# A minibinder interface with a sea star PDZ domain

Target, a PDZ domain-containing protein from Asteroidea: MEECENDPRTRTLDVTLQGGAPWGFSVKGGSEHRCPLTIARIEPGGKASQSGALQVDDIILSINSVECEAHTEAIQLVKGSPDTLQLIIQRFVGPSVHLSGC

Starting minibinder, 87 residues: PKLSKEEAIKLIREIIRAAKEGNFEVAEELLYYLFYYGMGMEELKEVYFELSEKEQKDFLKTLKEMEDYSPAFIGREEELMKVIKSQ

The two are predicted to dock like this:
């Protein structure tokens, strides 16, 4: 029995930031908190902001081609990316569905 | 809204204190405020030089330590060190 009644429209996007840390975004949530790993803040004028490719509430699916659900894993993967940072994110583009919060 | 130099000095002292007390959640939020709303790196350089030598060392140590608590802080200590060294 398939249960797919809560399937909001989403897009999966490939984002690459250049120039090295700091990247200018923060993250909330993660599997430690039983919720999605999510972009929380984007620093005005920072690299993430200047790229225009990330938005608050984007769900992080992978960092540098490594699937990532935990906040602590995200930290380690970002630390391992001194020059470029590649993210795969999921973004809601249809009617908003508020996921349970962290 | 930008912080004044005096407000930034007070904030940095609070960040250092929170980290020393193990209140990393508080330190994290105050650091977000400093970097995302408070001032740019050139202004922060000026504030840094008004701190005592001990406060300077404590702040740099705190910035490095906080890299383990959020991706937002990775590279911040290095960024500050670059502007400090550049005159």

The target site comprised strand residues Phe25, Ser26, Val27 and Arg41, a helix carrying His71, Ala74, Ile75, Val78 and Lys79, and loops around Pro22 and Glu43. The binder faced it with helix 2, helices 4 and 5, and the loop between the latter two. All structures and binding effects were model predictions, and experiments might show otherwise.

Mutations always refer to the binder. Each variant was made from and compared with the reference, the best design up to that point.

## Salt bridges and the binder loop

Provided Glu29Asp and Arg76Gly were present, the binder's hold was predicted to loosen greatly. Glu29 had formed a salt bridge with target Arg41, while Arg76 had paired with target Glu43 and lain against Pro22. Glycine can do neither and tends to destabilize helices, but the variant could not be placed reliably, leaving the cause uncertain.

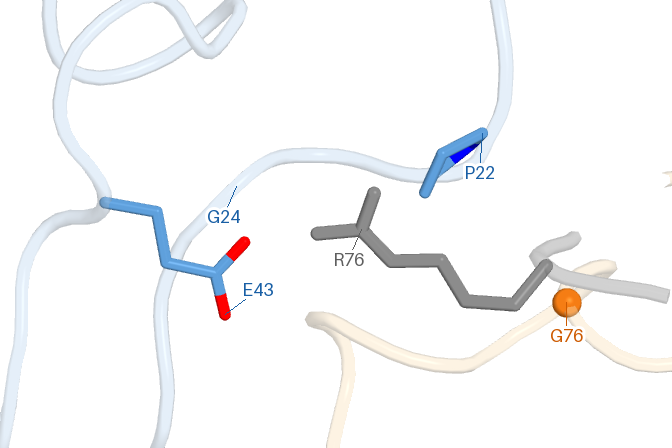
Arg76Gly near target Pro22, Gly24 and Glu43, with the old side chain gray, the new residue orange and target residues blue. In every panel, a dashed line is a polar contact in that particular model; the text follows the consensus of the predictions, so the two can differ.

When Tyr36Gly, Pro71Phe, Ile74Lys and Arg76Phe were modeled, the complex was strongly destabilized, with no dependable binding mode. Tyr36 had hydrogen-bonded to the target's Phe25 backbone and covered Arg41, Ile42 and Glu43. Pro71 and Ile74 had shared a hydrophobic patch at target Ile75 and Val78, and changing so many contacts together was probably too disruptive.

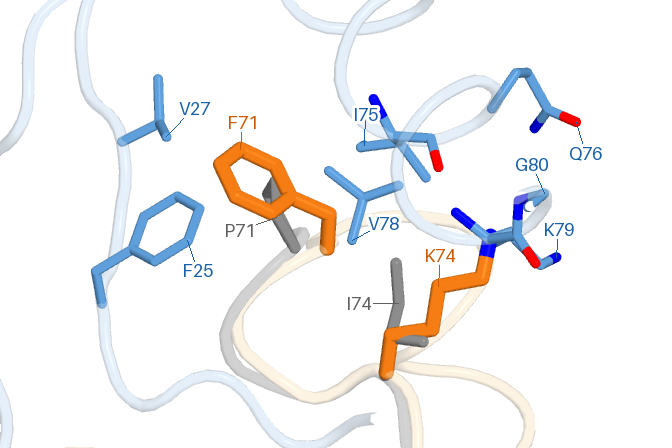
Pro71Phe and Ile74Lys, laid onto the reference pose, near target Phe25, Val27, Ile75, Val78 and Lys79.

For Glu29Asp alone, the predicted verdict was unfavorable. The shorter acid still reached target Arg41, but binder Ile74 lost contact with target Ile75. Keeping the bridge may have required a small shift of the binder.

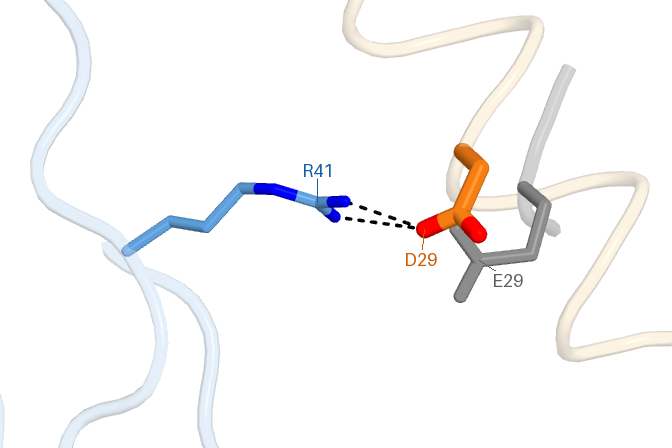
Glu29Asp beside target Arg41.

Arg17Lys, Tyr36Ile, Ile74Gln and Leu80Phe together gave a probable large impairment. Ile36 touched target Glu43 and Pro44 but lacked the ring's contacts with Phe25, Arg41 and Ile42. Gln74 traded packing against target Ile75 for a hydrogen bond to its backbone, and binder Ala72 left target Ser26. Positions 17 and 80 made no lasting contact, so reduced packing at 36 and 74 was a plausible cause.

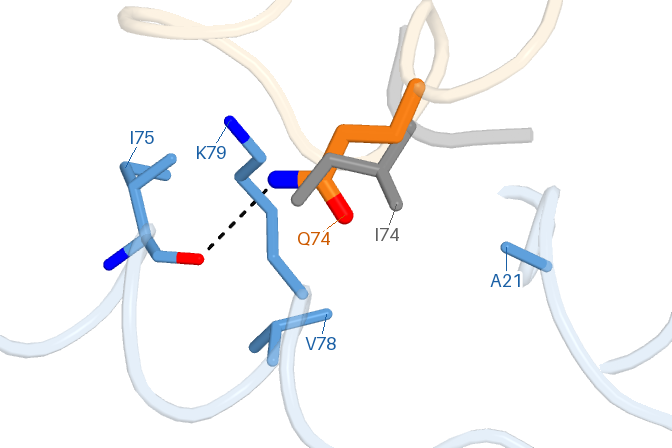
Ile74Gln among target Ala21, Ile75, Val78 and Lys79.

## Helices 2 and 5

With Glu29Asn, Tyr36Phe, Asp68Glu and Arg76His present, the hold was expected to loosen. Phe36 lay broadly along the target strands, and Glu68 preserved helix 4's salt bridge to target Lys79. However, Asn29 and His76 lost the bridges to target Arg41 and Glu43, which may have accounted for the decline.

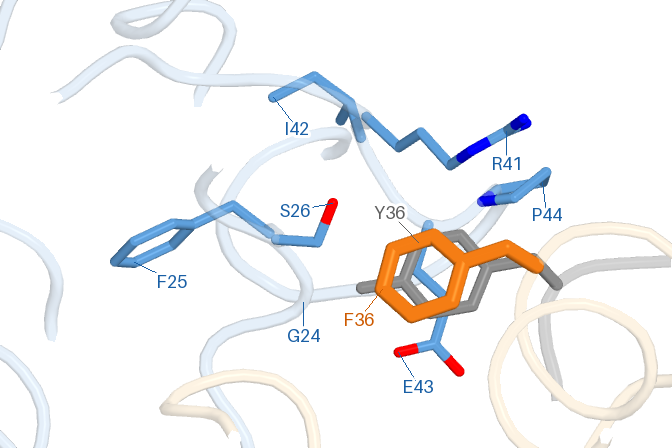
Tyr36Phe against target Gly24 to Ser26 and Arg41 to Pro44.

Modeling Glu29His, Phe35Leu, Tyr36Asn and Gly75Ala strongly destabilized the complex and left its arrangement uncertain. Phe35 and Gly75 had only grazed the target. Removing the acid at 29 and the ring at 36 seemed more consequential, although neither was isolated.

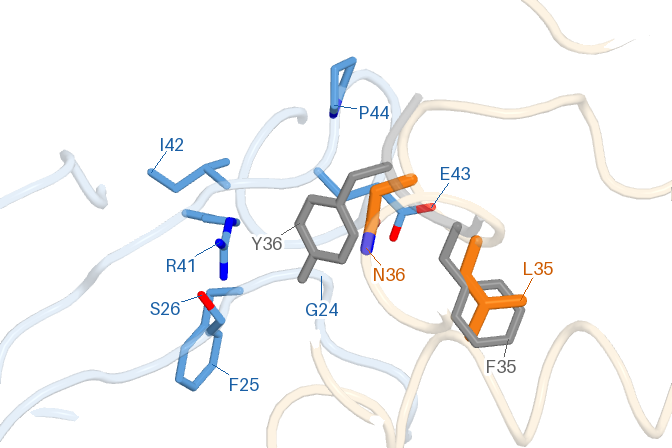
Tyr36Asn and Phe35Leu, laid onto the reference pose, near target Phe25, Arg41 and Glu43.

For Phe35Tyr, Tyr36Phe, Gly75Ser and Glu79Asp, the computed verdict was very unfavorable, and no credible placement emerged. Glu79 had rested against target Pro22, which a shorter acid might miss, and serine might have restricted the loop at 75. The earlier contacts did not otherwise explain so large an effect from conservative mutations.

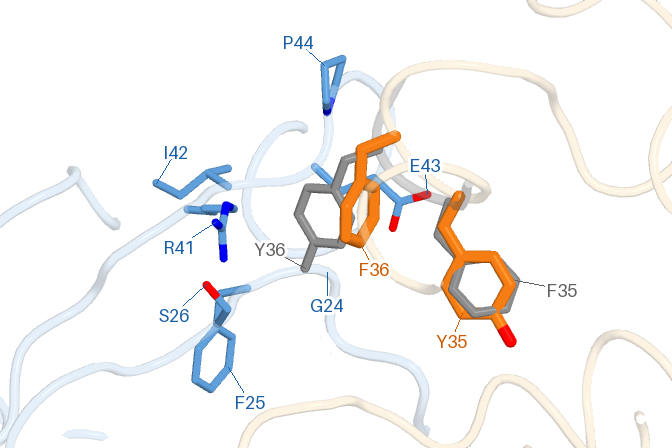
Tyr36Phe and Phe35Tyr, laid onto the reference pose, near target Phe25, Arg41 and Glu43.

Arg76Ile alone was a probable large impairment. Isoleucine kept the contact with target Pro22 but lost the salt bridge to Glu43. This suggested that, in this reference, packing on Pro22 could not make up for leaving Glu43 without its partner.

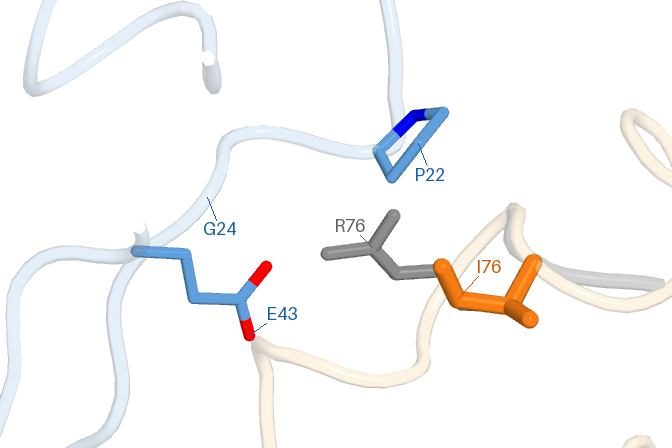
Arg76Ile near target Pro22, Gly24 and Glu43.

Provided Tyr36Phe was the only mutation, the hold was predicted to tighten, and this variant became the reference. The hydrogen bond to the target's Phe25 backbone disappeared, but the ring now lay against Gly24 and Phe25 while still covering Arg41 to Glu43. In this pose, close packing apparently mattered more than the hydroxyl.

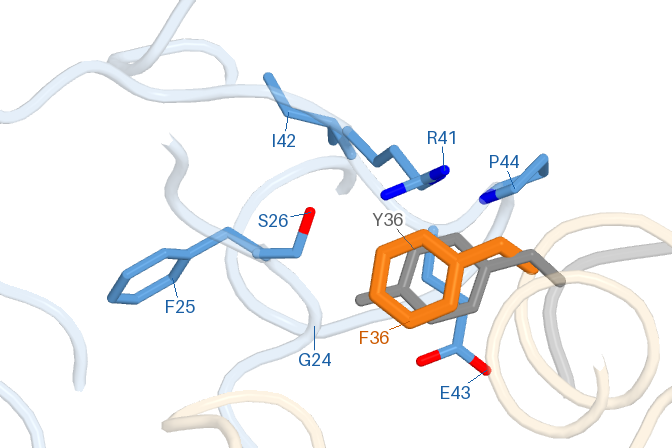
Tyr36Phe against target Gly24, Phe25 and Arg41 to Glu43.

## The loop and its neighboring contacts

When Ser70Met, Pro71Val, Gly75Leu and Arg76Lys were modeled, the complex was greatly destabilized and had no trustworthy geometry. Pro71 had contacted target Val27, Ile75 and Val78, whereas Ser70 and Gly75 had only brushed the surface. Valine and lysine kept the general chemistry, so added bulk at 70 and 75 was one possible cause.

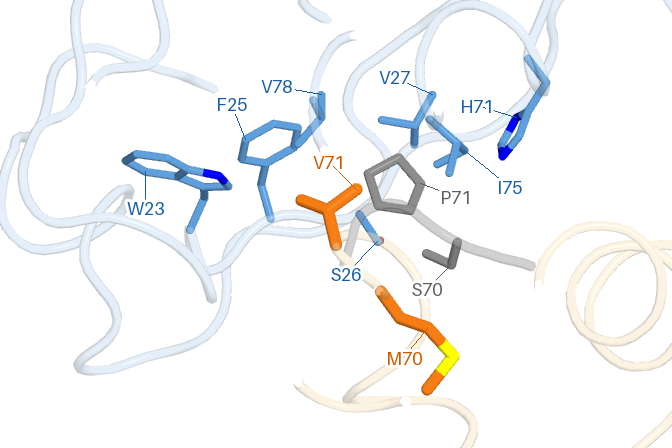
Pro71Val and Ser70Met near target Phe25, Ser26, Val27, His71, Ile75 and Val78.

The predicted verdict on Phe35Ile with Arg76Gln was strongly unfavorable. Gln76 stayed against target Pro22 without bridging to Glu43, and Ile35 lost its predecessor's faint contact. Helix 2 also lost interactions with target Arg41, Ser26 and Phe25, which a new hydrogen bond from binder Asp68 to the target's own Gln76 apparently did not offset.

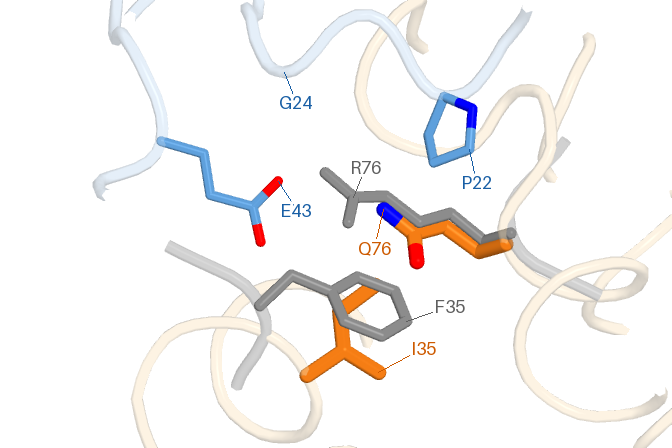
Arg76Gln and Phe35Ile near target Pro22, Gly24 and Glu43.

Tyr32Leu, Phe36Leu, Glu67Ile and Glu79Val amounted to a probable large impairment. Tyr32 had covered target Ser26 and Arg41, but Leu32 scarcely reached Arg41, and Leu36 retained only Glu43. Val79 largely withdrew from target Pro22. These losses presumably outweighed new packing by Ile67 on target Lys79.

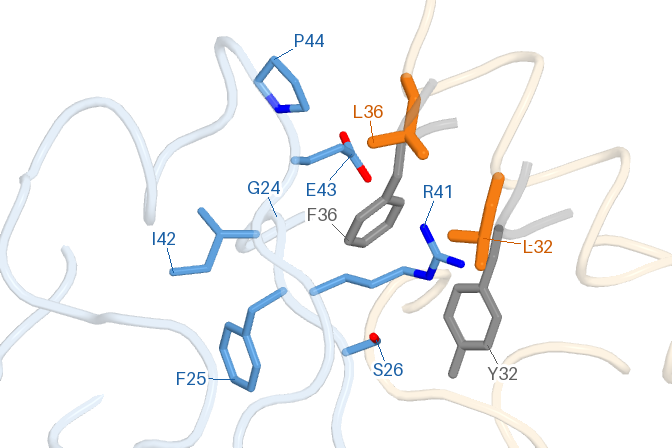
Phe36Leu and Tyr32Leu near target Phe25, Ser26, Arg41 and Glu43.

With Tyr32Ser and Ile74Lys present, the hold was expected to loosen greatly, and no reliable complex was obtained. Serine removed the ring over target Ser26 and Arg41. Lysine put a positive charge where isoleucine had contacted target Val78 and Lys79, which could have caused repulsion.

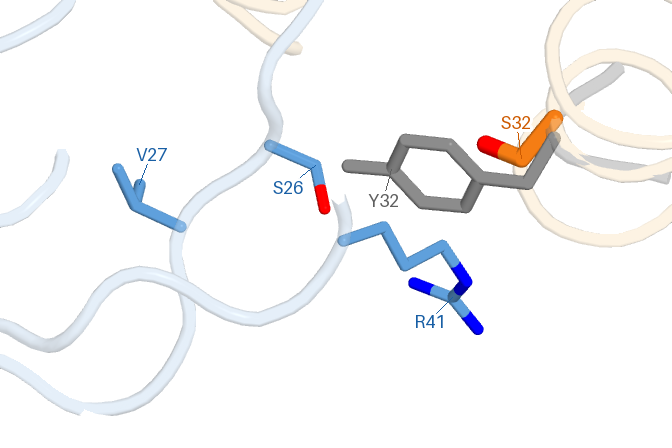
Tyr32Ser, laid onto the reference pose, near target Ser26, Val27 and Arg41.

## The groove and the Arg41 to Pro44 edge

When Pro71Ile and Ala72Glu were modeled, the complex was stabilized, and both were carried into a new reference. Ile71 added target Phe25 and Ala74 to proline's contacts, apparently filling the hydrophobic groove between strand and helix more fully. Glu72 kept alanine's contact with target Ser26, reached Phe25 and took over the Arg41 salt bridge from binder Glu29. Binder Tyr32 and Phe36 meanwhile left target Ser26 and Phe25, respectively. Neither mutation was tested alone.

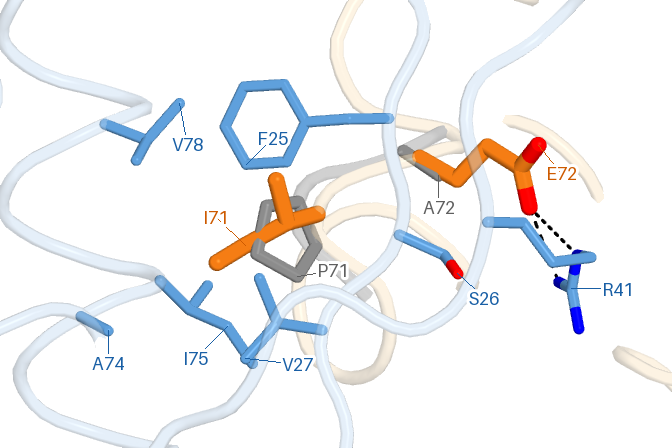
Pro71Ile and Ala72Glu among target Phe25, Ser26, Val27, Arg41, Ala74, Ile75 and Val78.

For Glu29Asp, Tyr32Ala, Phe36Tyr and Arg76Met, the predicted verdict was strongly favorable, and this variant became the reference. Asp29 restored a bridge to target Arg41, while Ala32 only skimmed it. Tyr36, like the phenylalanine it replaced, lay against target Glu43. Met76 kept target Pro22 and gave up the Glu43 bridge, but binder Tyr37 now hydrogen-bonded to Glu43 and contacted Pro44. Binder Ile74 also regained target Ile75.

Glu29Asp and replacements of Arg76 had fared poorly before. Here the smaller residue 32 may have let helix 2 resettle, giving Glu43 a new partner, although no single mutation could be credited.

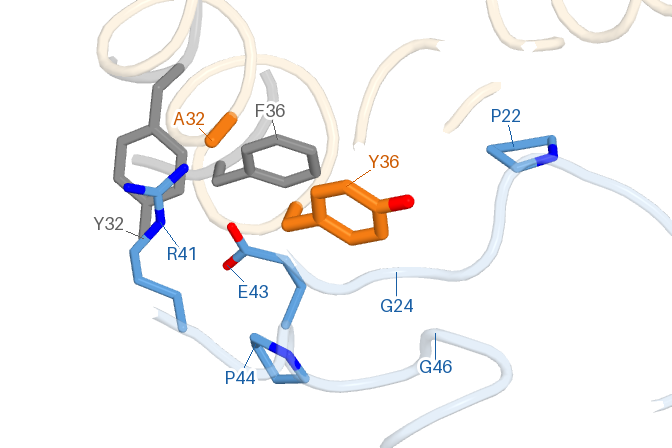
Phe36Tyr and Tyr32Ala near target Arg41, Glu43 and Pro44.

Tyr37Trp with Gly75Phe was a probable large impairment. Trp37 kept neither the hydrogen bond to target Glu43 nor the Pro44 contact. Phe75 reached target Ala21 and Lys79, but binder Glu72, Ile74 and Glu79 lost target Ser26, Ile75 and Pro22, respectively. Despite new contacts from binder Glu67 and Ile74, the added bulk seemed to displace the loop.

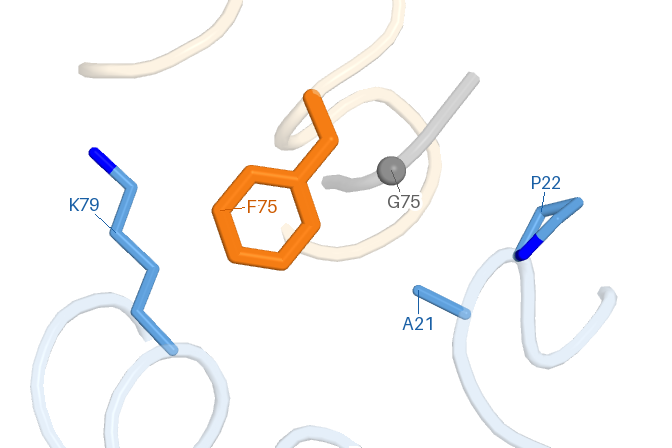
Gly75Phe near target Ala21, Pro22 and Lys79.

## The interface as a whole

The best design carried Glu29Asp, Tyr32Ala, Pro71Ile, Ala72Glu and Arg76Met, with position 36 back to tyrosine. Its interface was modeled with confidence, and its predicted binding was far better than that of the start.

Final sequence: PKLSKEEAIKLIREIIRAAKEGNFEVAEDLLAYLFYYGMGMEELKEVYFELSEKEQKDFLKTLKEMEDYSIEFIGMEEELMKVIKSQ

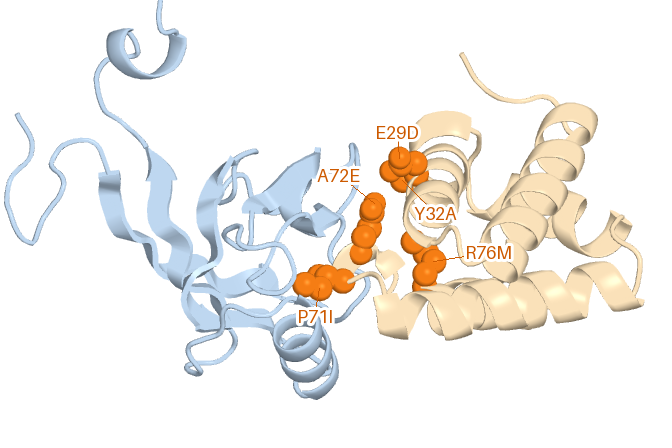
The final complex, with the target pale blue, the binder pale orange and side chains that differ from the start as orange spheres.

The predictions favored hydrophobic side chains at binder positions 71 and 74, with isoleucines covering the target groove from Phe25 and Val27 to Ile75 and Val78. They favored acids at 29 and 72 for target Arg41 and at 68 for target Lys79, although Glu72 sat close to the like-charged target Glu43. Glu43 appeared to need a polar partner, either binder Arg76 or Tyr37, with an aromatic ring at 36 alongside. Long side chains at 76 and 79 covered target Pro22.

The predictions argued against leaving target Glu43 unpaired. On evidence from combined mutations only, they also disfavored a nonaromatic residue at binder position 36, a polar or positive one at 74, and any replacement of Gly75. Alanine at 32 and methionine at 76 were supported only together, alongside the remodeled loop.